# Minibinder design against a CZB domain-containing protein from Rhodocyclales

Target, a CZB domain-containing protein (possibly a single domain of it): MKVVEEGYSETPVATIKANDQCAFGRWLKNDFPHAAKQGADYRRIDELHRKFHQCAGSIAELACAGKPDQARAELGSNGCYHRASTELVGALAAWKRQLS

Starting minibinder: MSKLFKFYLEKFKKKAEKIPDMSKSEVMEFIEEAENTFEKLLPKMSDKEKIDAILDFALLMTEIHDKYLKLLIKELQ

This is the structural model for those sequences.
Amino acid sequence: MKVVEEGYSETPVATIKANDQCAFGRWLKNDFPHAAKQGADYRRIDELHRKFHQCAGSIAELACAGKPDQARAELGSNGCYHRASTELVGALAAWKRQLS
Amino acid sequence: MSKLFKFYLEKFKKKAEKIPDMSKSEVMEFIEEAENTFEKLLPKMSDKEKIDAILDFALLMTEIHDKYLKLLIKELQ
Repeated sequence: MKVVEEGYSETPVATIKANDQCAFGRWLKNDFPHAAKQGADYRRIDELHRKFHQCAGSIAELACAGKPDQARAELGSNGCYHRASTELVGALAAWKRQLS
Repeated sequence: MSKLFKFYLEKFKKKAEKIPDMSKSEVMEFIEEAENTFEKLLPKMSDKEKIDAILDFALLMTEIHDKYLKLLIKELQ
């Protein structure tokens, strides 16, 4: 059981890191039909979403800690965020394509 | 996908283009507005519509977070 501390829920940094508190995370858990939650697409999106928030939160932490060069590097094409974001966007788009 | 959802999705996509001109608190208010609006629309949708809408909104939120991270880094320069 993870509890988001008040320190984590304050400011944009805490919001970015609080993956289990974001609306998309709640909808993945609570609003997707049960059958859709049984598939590989759902599992992939769930995993990539968690990774996206971890990487985005790390960038926000670096920026707020006065380390913009490190934050910028993580935002770059070889960084954790770019890879996670690209994979998440690709997986979302692929799943939408299957729905049509 | 309902016409109402498409209307809000397009509205929020256009507003997201303005994030570089927003303050941090304005971005947080925008995120809250977008999430609250969508949560009110979800119960009105069929299962197929929900899946499609959630995926579209996730794509929007990814764009918003990307722009916000760039704003944070820019303000520290």

All structures and outcomes here are computed, so "better" and "poorer" describe predicted interfaces and not measured affinities.

1. E39A/A58K/L76W. In binder helix 2, Glu39 forms a salt bridge with target Arg26 and a hydrogen bond to Trp27. In helix 3, Ala58 rests on target Phe24 and Leu92, and Leu76 on Ala63. The mutant is a poorer predicted binder, so the starting design remains the template (the best design so far). No reliable binding mode emerges. Losing the salt bridge, putting a charge against hydrophobic residues or adding bulk at 76 could each be responsible.

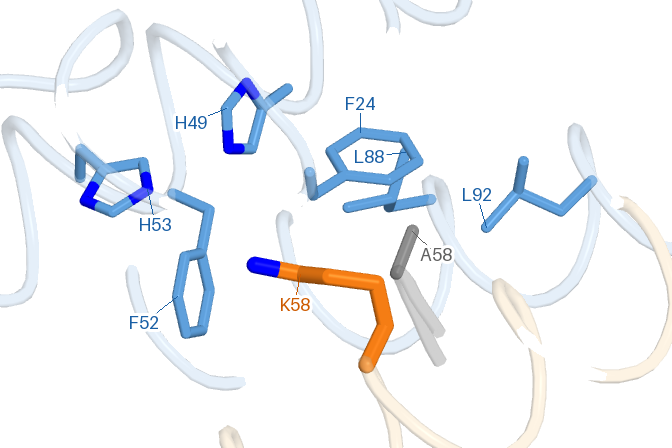
A58K near target Phe24, Phe52, Leu88 and Leu92, with the old side chain gray, the new one orange and target residues blue. Dashes in these pictures mark polar contacts in a single prediction; the discussion ignores those that don't recur across predictions.

2. E35D/A58V/I73V. Binder Glu35 touches target Ala23, Ala58 touches Phe24 and Leu92, and Ile73 lies against Ala71, Arg72 and Leu75. Computed binding is about level, and the template stays. The binder shifts on the target: Asp35 hydrogen-bonds to the Ala23 backbone and Val58 reaches Leu88, while Val73 loses Leu75 and both Phe38 and Glu39 leave Trp27. Gains and losses may cancel.

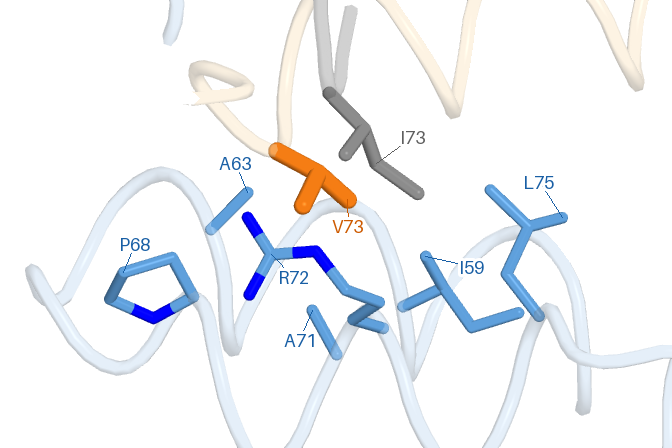
I73V with target Ala71, Arg72, Leu75 and their neighbors.

3. L59E/T62I/K70E. Along binder helix 3, Leu59 contacts target Val89 and Leu92, Thr62 contacts Phe52 and Val89, and Lys70 contacts Leu75. The result is a comparable predicted binder and is not kept. Glu59 only grazes the target, Ile62 adds Leu88, and Glu70 still meets Leu75. Extra hydrophobic packing at 62 may offset the loss at 59.

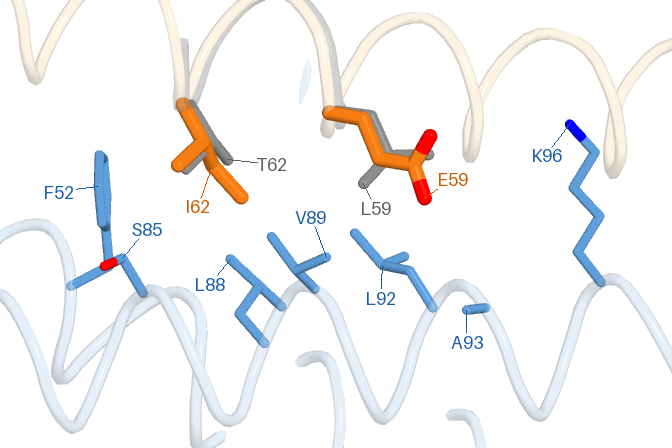
T62I and L59E facing target Phe52, Leu88, Val89 and Leu92.

4. K50Q/F57Y/L72Y. Binder Lys50 brushes target Asp31, Phe57 sits on Trp27, and Leu72 on Ala60. Computed binding hardly moves, leaving the template in place. Gln50 remains marginal, Tyr57 extends to Ala23 and Phe24, and Tyr72 trades Ala60 for a hydrogen bond to the Ser9 backbone. Binder Glu39 loses its hydrogen bond to Trp27, which may help cancel any gain.

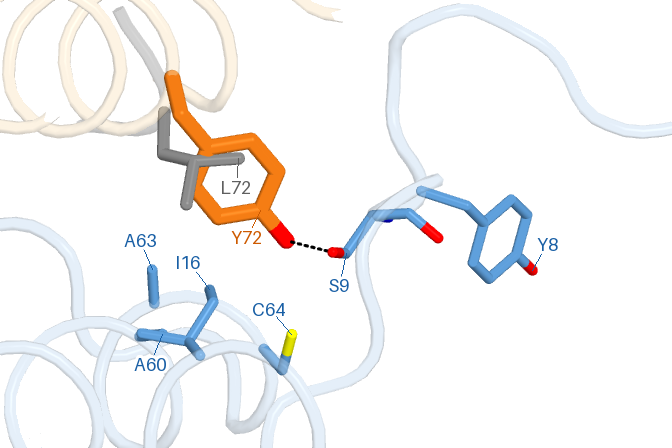
L72Y near target Ser9, Ile16 and Ala60.

5. S25K. Ser25, in binder helix 2, has no lasting contact with the target. Computed binding is essentially unchanged, and the mutation is dropped. Lys25 makes no lasting contact either, so its charge probably just faces solvent.

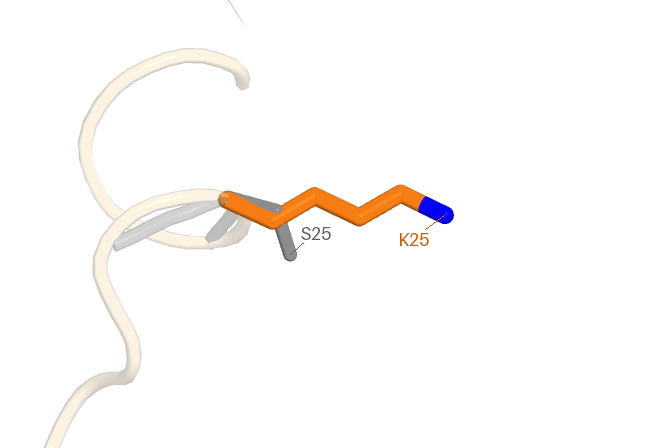
S25K, with the old binder overlaid on the new pose and no target residue near enough to draw.

6. I51Q/F57L. Binder Ile51 packs against target Phe32 and Pro33, both in a loop, and against Leu99. Phe57 lies on target Trp27. This pair gives a far better predicted binder and becomes the template. Gln51 keeps the old partners and adds Ala36, Leu57 keeps Trp27, and binder Leu55 now reaches Phe32. Some packing is lost at binder Ile54 and Thr62, and Glu39 comes close to the like charge of target Asp31. Glutamine may suit the loop edge, and leucine may fit more easily beside the tryptophan, but their contributions cannot be separated.

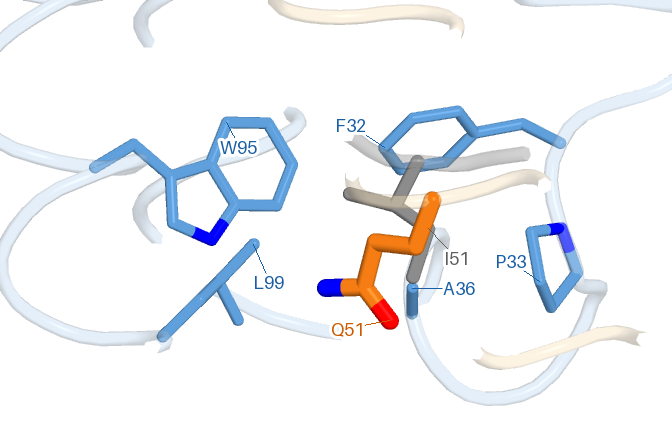
I51Q with target Phe32, Pro33, Ala36, Trp95 and Leu99.

7. E39F/L59F. Binder Glu39 makes its polar contacts with target Arg26 and Trp27, and Leu59 sits against Val89 and Leu92. Computed binding goes down sharply, and the template stands. Phe39 lies on Ala23, Arg26 and Trp27 but can form neither the salt bridge nor the hydrogen bond. Phe59 adds Ala93, while binder Gln51 loses Ala36. The missing polar bonds, crowding at 59, or both may explain the drop.

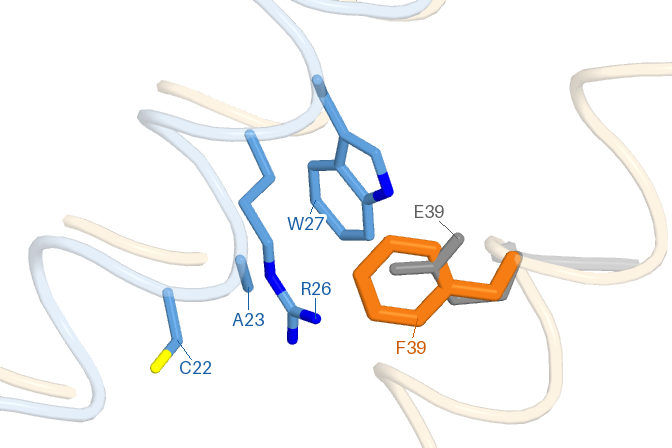
E39F beside target Cys22, Ala23, Arg26 and Trp27.

8. L59W/I73M. Binder Leu59 contacts target Val89 and Leu92, while Ile73 contacts target Ile59, Arg72 and Leu75. The mutant is a much poorer predicted binder and is discarded. Its placement is too uncertain to assign contacts. As in round 7, an aromatic ring at binder position 59 accompanies a large drop, which suggests limited room, although neither round tests it alone.

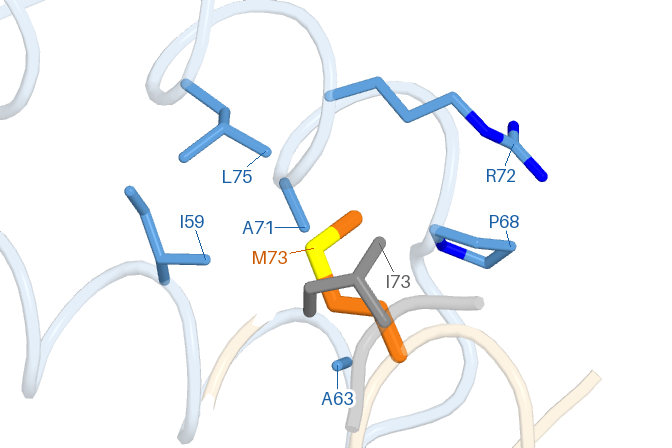
I73M near target Ile59, Arg72 and Leu75.

9. A58G. The methyl group of binder Ala58 sits against target Phe24 and Leu92. Computed binding goes up, and Gly58 joins the template. Glycine makes only faint contact with those residues, but binder Ile54 regains Phe24. Removing the methyl may let helix 3 settle more comfortably, despite glycine's usual cost to helix stability. Valine was tolerated in round 2, with other mutations and a shifted pose, so this is probably not a strict size limit.

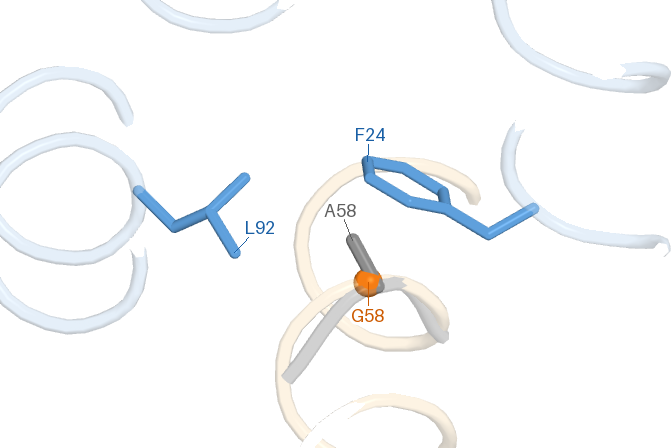
A58G opposite target Phe24 and Leu92.

10. M28E/E39D/Y68F. Binder Met28 skims target Glu10, Thr11 and Thr15, Glu39 bonds to Arg26 and Trp27, and Tyr68 touches Thr15. The design is neither a better nor a poorer predicted binder, so the template holds. Glu28 and Phe68 have no persistent contacts, suggesting that this edge contributes little. Asp39 keeps both the salt bridge and the hydrogen bond.

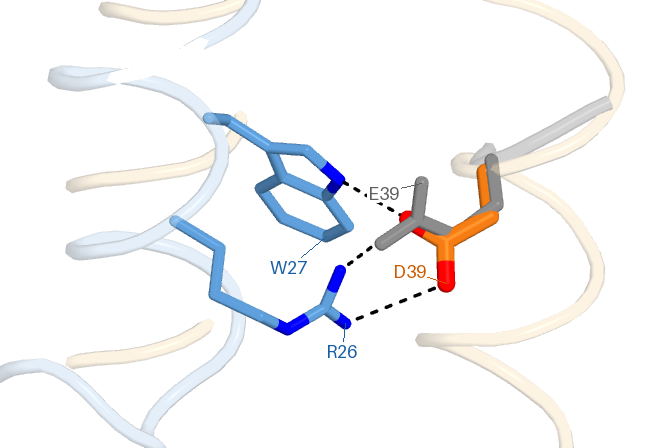
E39D with target Arg26 and Trp27.

11. M61E. Met61, midway along binder helix 3, packs against target Phe24. Computed binding goes down steeply, and methionine stays. Glu61 still touches Phe24 and forms hydrogen bonds to target His49 and His53, and binder Thr62 gains Leu88 and Val89. The likely problem is the cost of stripping water from a carboxylate beside an aromatic surface, which the new bonds apparently do not repay.

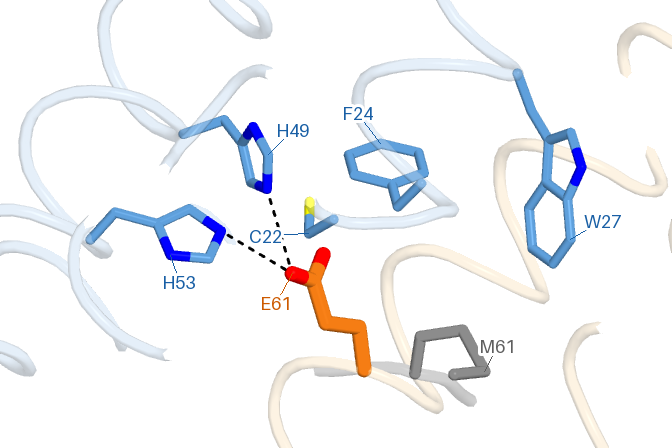
M61E among target Phe24, Trp27, His49 and His53.

12. M28L/D52L/L76A. Binder Met28 lies loosely by target Thr15, Asp52 forms a salt bridge with Lys96, and Leu76 touches Ala63. The combination is a better predicted binder and is carried forward. Leu28 packs against Thr15, and Leu52 exchanges the salt bridge for hydrophobic contact with Leu99. Ala76 keeps Ala63 and reaches Pro68, as do binder Ile73 and Gln77, and Gln77 also hydrogen-bonds to Arg72. The smaller residue at 76 may let the helix end approach more closely, though no single mutation can be credited.

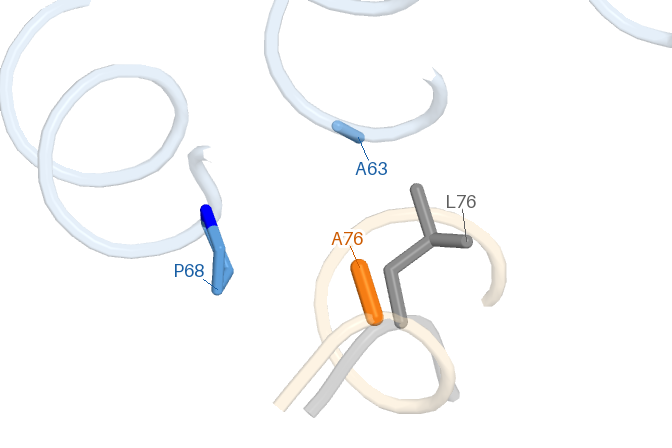
L76A with target Ala63 and Pro68.

13. S25K/T62V. Binder Ser25 is clear of the target, and Thr62 touches target Phe52. Computed binding holds steady, and neither mutation is kept. Lys25 stays out of contact, while Val62 adds Leu88 and Val89. Valine has threonine's shape without the hydroxyl, so it plausibly suits this hydrophobic patch. The contacts do not explain why no gain follows.

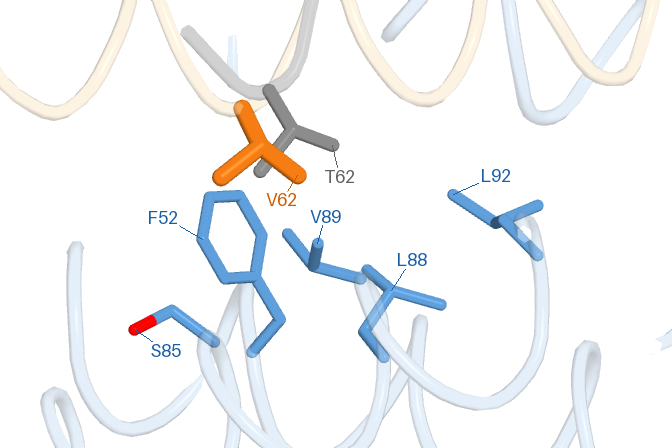
T62V facing target Phe52, Leu88 and Val89.

14. K24V. Lys24, in binder helix 2, only brushes target Pro12. The mutant is an equivalent predicted binder, and the template is retained. Val24 touches Pro12 just as lightly, so the position seems too peripheral for its charge to matter.

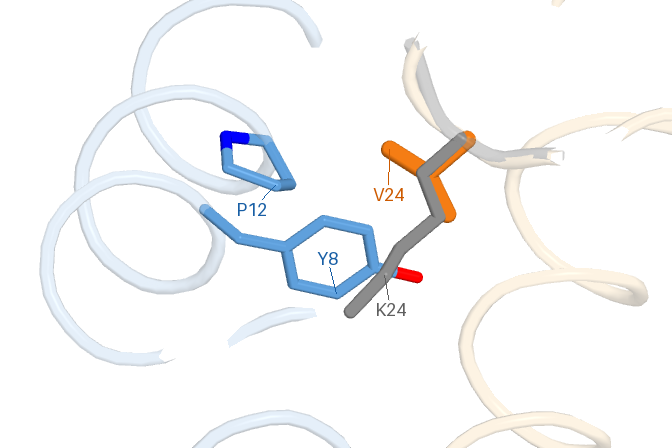
K24V near target Tyr8 and Pro12.

15. E39D. Binder Glu39 bonds to target Arg26 and Trp27, packs against the tryptophan and lies near Asp31. Computed binding stays about the same, and glutamate remains. The shorter Asp39 keeps both polar bonds, giving up the packing but also the close approach to a like charge. The carboxylate appears to matter more than side-chain length.

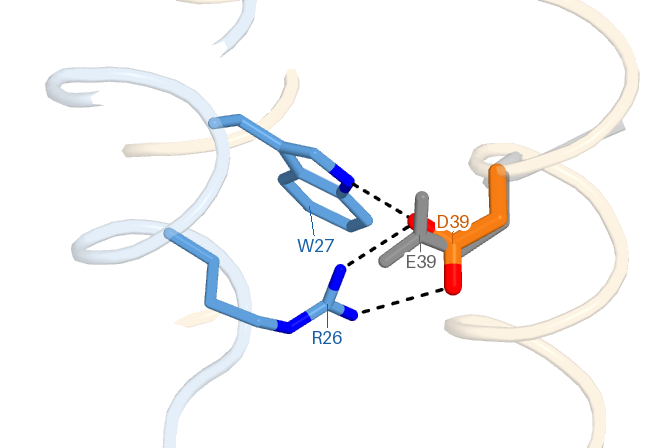
E39D next to target Arg26 and Trp27.

16. K24V/S25K/E39D. Binder Lys24 grazes target Pro12, Ser25 has no stable partner, and Glu39 engages Arg26 and Trp27. Together the mutations give a similar predicted binder, and the template is unchanged. Val24 and Lys25 remain peripheral, and Asp39 preserves the polar bonds. Mutations that were neutral separately show no hidden benefit in combination.

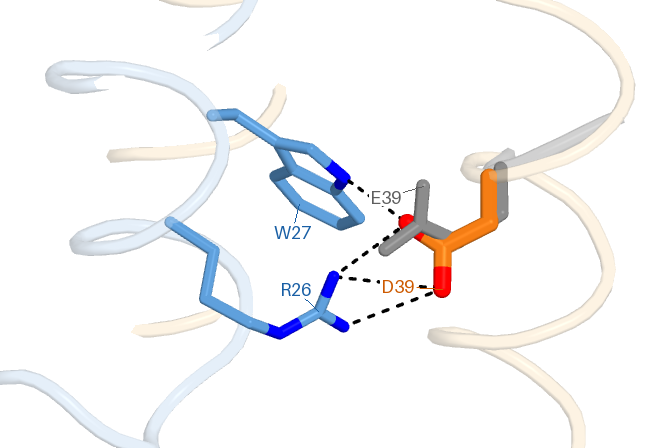
E39D, from the combined mutant, with target Arg26 and Trp27.

17. S25K. In the current template, binder Ser25 still makes no regular contact with the target. Computed binding shows no real change, so serine stays. Lys25 again finds no partner, consistent with a position outside the interface.

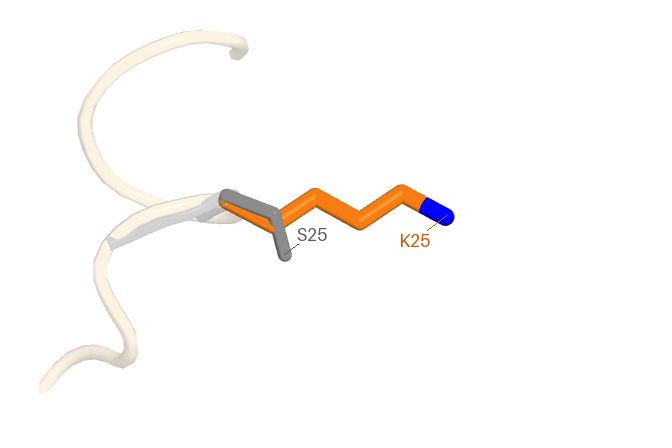
S25K, with no target residue within drawing range.

18. G58I/I73D. Binder Gly58 lies lightly against target Phe24 and Leu92, and Ile73 nestles among target Ile59, Pro68, Ala71, Arg72 and Leu75. The mutant is a far poorer predicted binder and is not adopted. Ile58 packs against Phe24, Leu28 and Leu92, while Asp73 replaces all its packing with a salt bridge to Arg72. Binder Ile54 loses Phe24, His65 loses Phe52, and Asp66 loses its hydrogen bond to Tyr81. Bulk at 58 may lift the helix, and charge at 73 may be a poor match for a largely hydrophobic site.

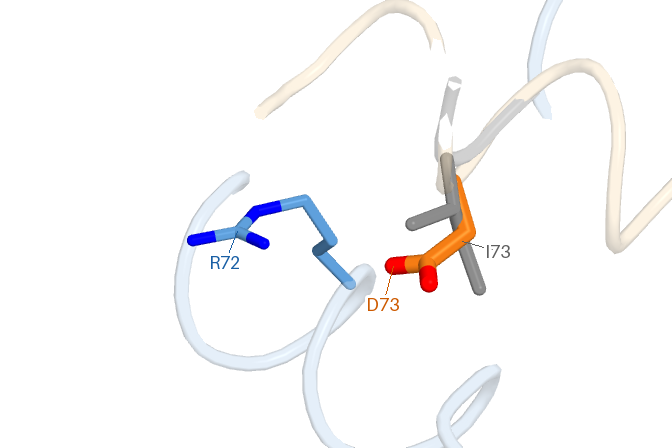
I73D with target Arg72, the old binder overlaid on the new pose.

The best design is the template from round 12, carrying M28L/I51Q/D52L/F57L/A58G/L76A. It is a far better predicted binder than the starting design, and its interface is modelled with confidence.

Final sequence: MSKLFKFYLEKFKKKAEKIPDMSKSEVLEFIEEAENTFEKLLPKMSDKEKQLAILDLGLLMTEIHDKYLKLLIKEAQ

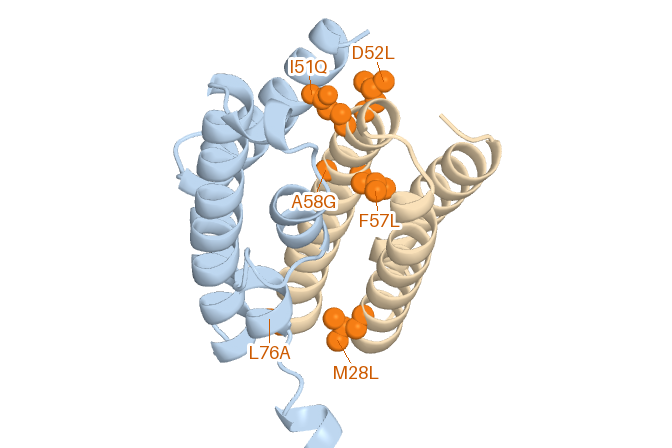
The final complex, with the target pale blue, the binder pale orange and side chains that differ from the start as orange spheres.

The predictions favor a mostly hydrophobic face along binder helix 3. Ile54, Leu55, Leu57 and Met61 cover the aromatic surface formed by target Phe24, Trp27, Phe32 and Trp95, and Leu59 meets Val89 and Leu92. Further along, Thr62 and His65 rest on target Phe52, Leu69 lies by Ala56, Ile59 and Tyr81, and Ile73 by Pro68 and Leu75. Glycine is preferred to alanine at binder position 58. The other gains come in groups: Gln51 with Leu57, and Leu28 and Leu52 with a small Ala76.

The favored polar contacts include an acidic residue at binder position 39, either glutamate or aspartate, for target Arg26 and Trp27. Binder Asp56 pairs with target Lys96, Asp66 with Tyr81 and Gln77 with Arg72, though these are not tested by mutation. Binder positions 24 and 25 appear indifferent to the substitutions tried, and 62 accepts threonine, valine or isoleucine.

The predictions argue most directly against a carboxylate at binder position 61, even one that gains hydrogen bonds. With less certainty, because these mutations come in combinations, they also disfavor removing the acid at 39, lysine or isoleucine at 58, aromatic rings at 59, aspartate or methionine at 73 and tryptophan at 76.